# A nanobody against an Up-regulated in Daf-2 domain

The target is the Up-regulated in Daf-2 domain-containing protein from Pseudoalteromonas.

Target sequence: MSKGNLNVSITNLTGETIYDVSFLHNYKNDAYNEGRTATIEKGETIGVGEVTFWTESENDAANFWWVQFEHFETYYASQLGKFNCELTIDDKTSDGAVRIIVTLDEMTVTPPVSDPKSTKIKATKR

Starting nanobody, numbered sequentially: QVQLQESGGGLVQAGGSLRLSCTVSGRLRGAFTIGWFRQAAGKGREFVAAMSWEDGETYHTDSVKGRFTISKDSAKNTMYLQMNSLKPEDTAVYYCAHSRFPFLFGKEGIYDNWGQGTQVTVSS

All structures and outcomes here are computed predictions, not laboratory measurements.

## CDR3 on the target's strands

The first trial, F101S in the binder's CDR3, is expected to reduce affinity. F101 lies against target L24, E34 and W66, whereas the serine variant has no reliably predicted placement. A small hydroxyl side chain probably cannot replace the ring's broad nonpolar surface.

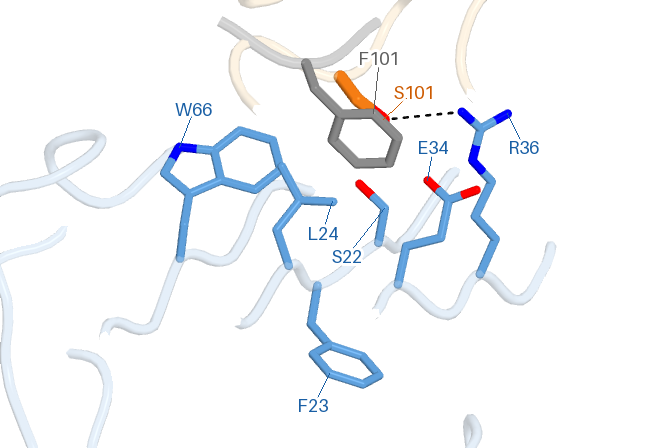
F101S near target L24, E34 and W66, with the old side chain gray, the new one orange and target residues blue. These views use one predicted model apiece and draw its polar contacts as dashes; some don't hold up in repeat predictions, and the text doesn't count them.

At the same position, F101W is expected to enhance affinity. The indole retains target L24 and W66, reaches S22, F23, V67 and Q68, and hydrogen-bonds to E34. The backbone hydrogen bond to target Q68 also passes from binder A31 to R100. Wider coverage of the strands plausibly helps in this setting, and W101 is carried forward.

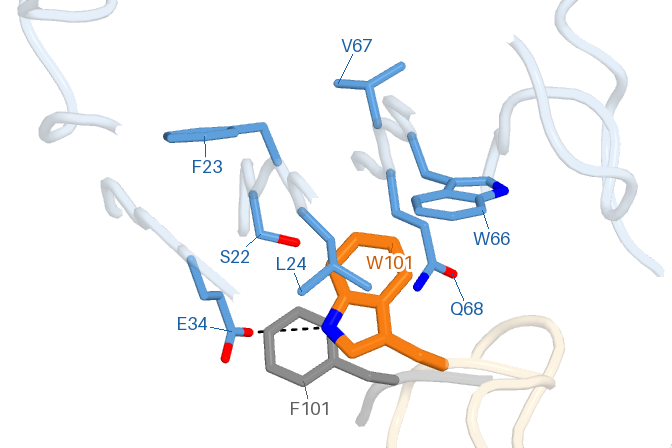
F101W with target S22, F23, L24, E34, W66, V67 and Q68.

Next door, R100L is expected to hurt greatly. Although close to the like charge of target R36, the arginine forms a salt bridge with D20 and a hydrogen bond with S22. Leucine can make neither, which may explain why the complex is no longer modelled with confidence.

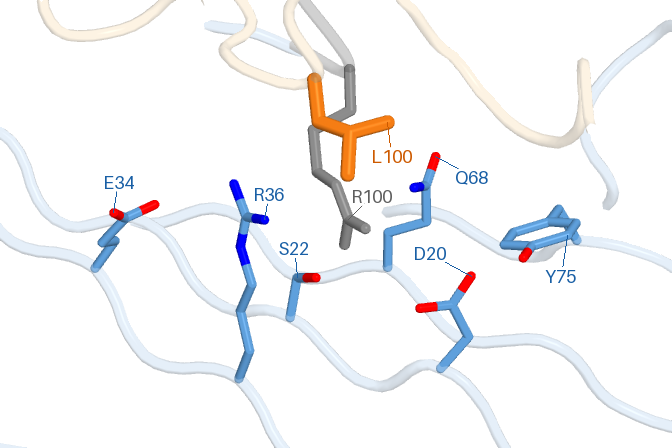
R100L beside target D20, S22, E34, R36 and Q68.

## CDR1 at target E70

R29T is expected to reduce affinity relative to the best design so far. Binder R29 pairs with target E70 and rests on Y75; with threonine, the binding arrangement becomes uncertain. A long, positive side chain appears to suit this acidic spot.

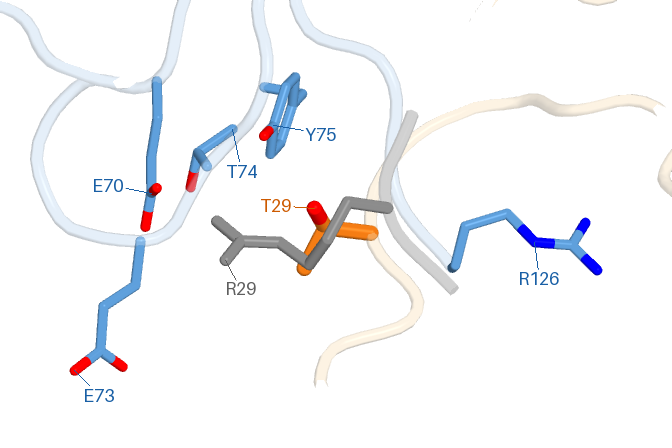
R29T near target E70 and Y75.

## CDR3 around target L80 and Y32

The pair P102D/F103L is expected to leave affinity about unchanged. D102 touches target L80 as the proline did, while L103 keeps the phenylalanine's contact with W66 but loses L24. Binder F105 picks up target K82, perhaps in compensation. Neither mutation is kept.

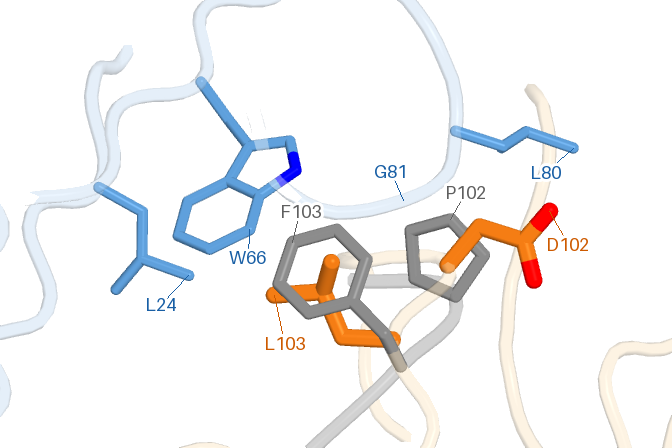
P102D/F103L with target L24, W66 and L80.

Further along the loop, K107M is expected to help. Methionine gives up the lysine's salt bridge to target D30 but stays against Y32, a reasonable partner for a flexible, nonpolar chain. In CDR2, binder E54 and D55 gain salt bridges to target R126 and K122, respectively, while W101 loses its hydrogen bond to E34. The benefit may therefore involve a resettling of the whole interface. M107 joins the best design so far.

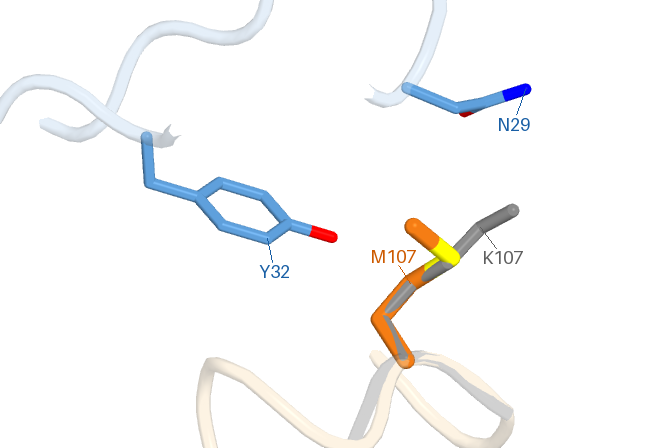
K107M near target N29 and Y32, with the old binder superimposed on the new pose.

## The surface around target Y75

Together, G30K/P102W are expected to enhance affinity. In CDR1, a backbone hydrogen bond from glycine to target R126 gives way to a salt bridge from lysine to E73. In CDR3, where proline touched target A77, tryptophan spreads over Q68, F69, Y75 and T124 and hydrogen-bonds to the Y76 backbone. Its own backbone bonds to Q68, although binder R29 loses its bridge to E70.

The added aromatic surface is an attractive explanation, but this trial cannot divide the credit. Both mutations are kept.

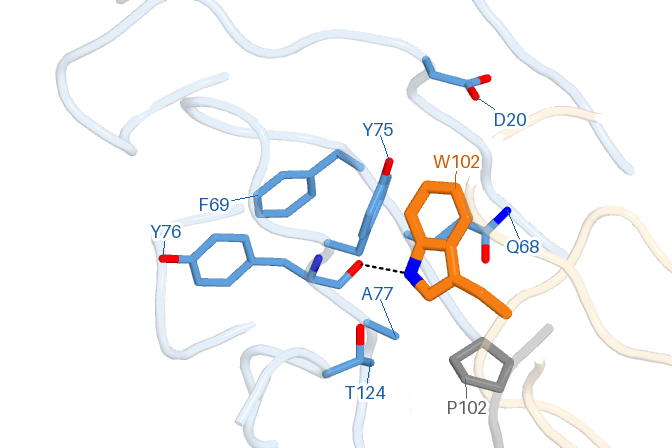
P102W among target Q68, F69, Y75, Y76, A77 and T124.

In CDR2, E54L is also expected to help. The glutamate by now lies against target Y75 without a salt bridge. Leucine keeps that contact and adds T124, probably a better match because it covers the ring and threonine without bringing an unpaired charge. L54 is carried forward.

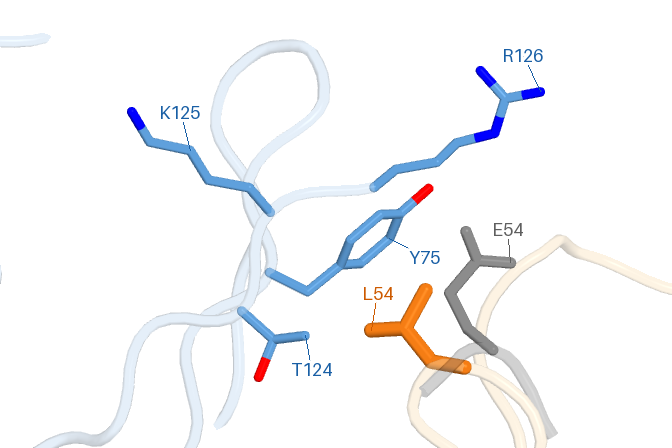
E54L beside target Y75 and T124.

## CDR3 across target S22, W66 and Q68

R100Q/M107W is expected to reduce affinity, and the pair is not kept. Glutamine hydrogen-bonds to target S22, E34 and Q68, but forfeits the salt bridge that arginine now makes with E34. W107 touches target Y32 and W66 just as methionine did, and binder D55 loses its bridge to K122. Lost charge pairing may outweigh relief from repulsion by target R36, though the bulkier W107 could also be responsible.

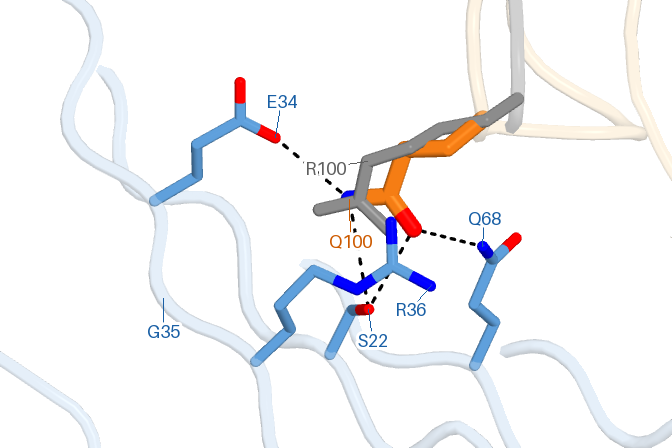
R100Q with target S22, E34, R36 and Q68.

Restoring the starting residues with W101F/W102P is expected to hurt severely. In the best design so far, the tryptophans cover a surface running from target S22 and L24 through Q68 to Y75 and A77. Without them, no dependable arrangement emerges. Proline lacks both the indole and a backbone NH, but this trial alone cannot assign the loss.

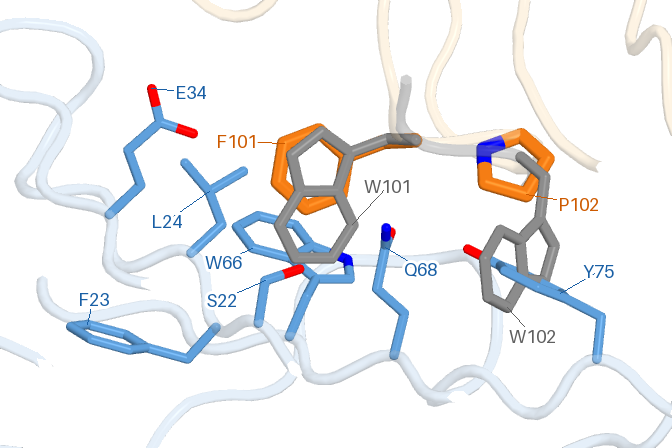
W101F/W102P near target S22, L24, W66, Q68 and Y75.

On its own, W101F is expected to make little difference, so W101 stays. Phenylalanine holds on to target S22, F23, L24 and Q68, trading W66 and V67 for E34. Either ring seems adequate in this more developed interface. The comparison points to W102P as the main cause of the preceding loss, at least alongside F101.

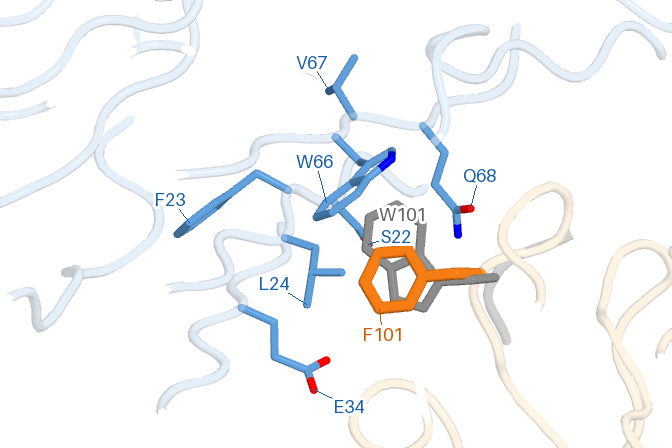
W101F with target S22, F23, L24, E34, W66, V67 and Q68.

## CDR1 beside target R126

Reversing a charge with K30D is expected to hurt. Both side chains lie against target Y75 and R126, and aspartate even turns a like-charge encounter with R126 into a salt bridge. The local contacts thus do not explain the outcome, though binder W102 does lose its packing against target Q68. K30 remains.

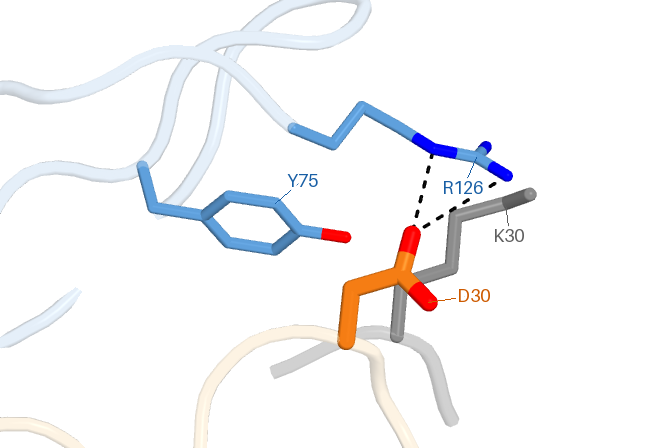
K30D beside target Y75 and R126.

## The flanks of CDR3

G109M is expected to have essentially no effect on affinity and is not adopted. Glycine only grazes target Y32, while methionine rests against it. Meanwhile, binder F103 shifts from target K122 toward W66, Q68 and A77, and the bridge between binder D55 and target K122 disappears. These gains and losses may cancel.

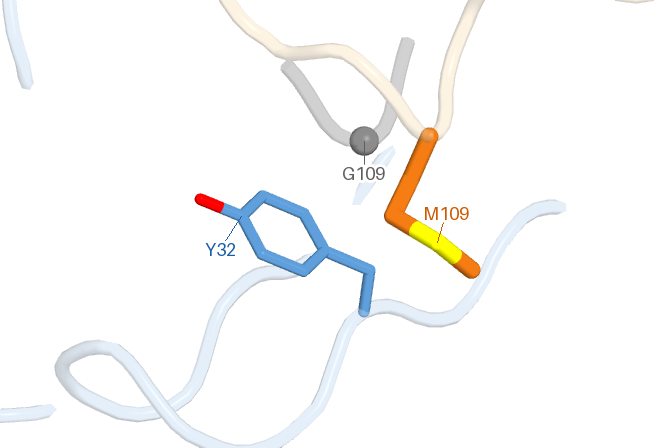
G109M next to target Y32.

A large drop in affinity is expected from R100L/F103K. L100 keeps the backbone bond to target Q68 and touches R36, but loses arginine's polar links to S22 and E34. K103 leaves the phenylalanine's site on target Q79, L80 and K122 for A77 and T124, and CDR2 loses contacts too. Since R100L was already expected to hurt badly alone, the role of F103K is unresolved. Neither is kept.

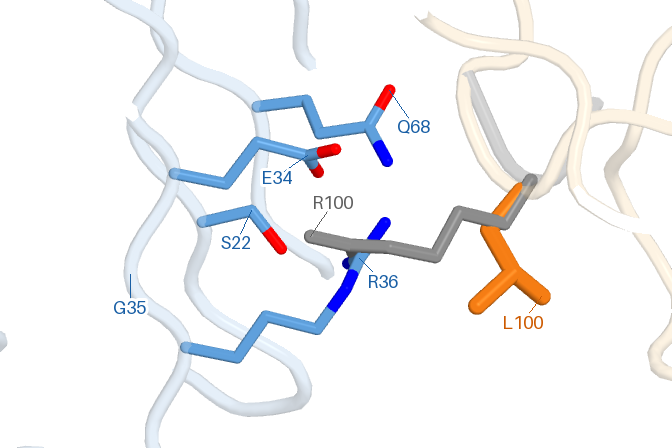
R100L with target S22, E34, R36 and Q68.

L104R is expected to reduce affinity sharply. Leucine sits on target W66, whereas arginine moves to L80 and finds no salt bridge. Binder D55 and F103 also lose target K122. Placing an unpaired charge on this nonpolar patch is a plausible cause, and L104 stays.

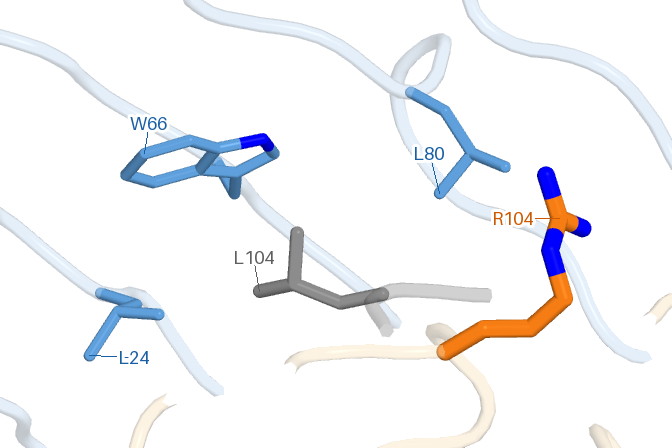
L104R near target L24, W66 and L80.

## What the target wants

The best design overall carries G30K/E54L/F101W/P102W/K107M. Its interface is confidently modelled, and it is expected to bind far better than the starting nanobody.

Final sequence: QVQLQESGGGLVQAGGSLRLSCTVSGRLRKAFTIGWFRQAAGKGREFVAAMSWLDGETYHTDSVKGRFTISKDSAKNTMYLQMNSLKPEDTAVYYCAHSRWWFLFGMEGIYDNWGQGTQVTVSS

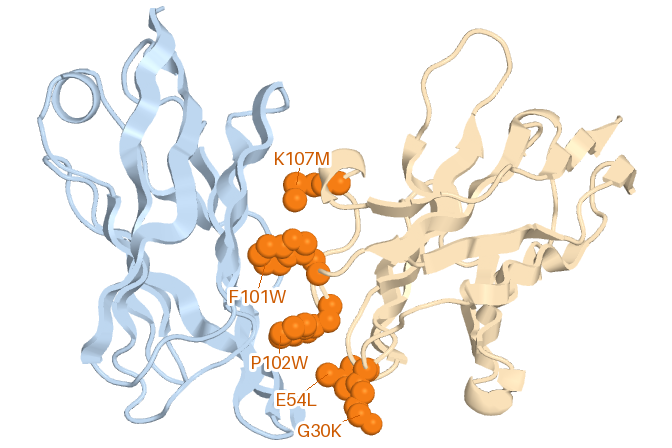
The final complex, with the target pale blue, the binder pale orange and side chains that differ from the start as orange spheres.

The predictions favor an aromatic CDR3 core: tryptophan or phenylalanine at binder position 101, over target S22, F23 and L24, and tryptophan at 102, over Q68, F69 and Y75. Around it, they favor nonpolar side chains, with binder L104 on target W66, M107 on Y32 and W66, and L54 on Y75 and T124.

Positive charge is preferred at particular sites. Binder R100 engages target S22 and E34, and R29 pairs with D20 and E70 in the final model. Lysine is favored over aspartate at binder position 30, for reasons the contacts leave unclear.

The predictions argue against serine at 101, a return to proline at 102, leucine at 100, threonine at 29 and arginine at 104. They also caution that an added contact, even a salt bridge, need not improve expected affinity.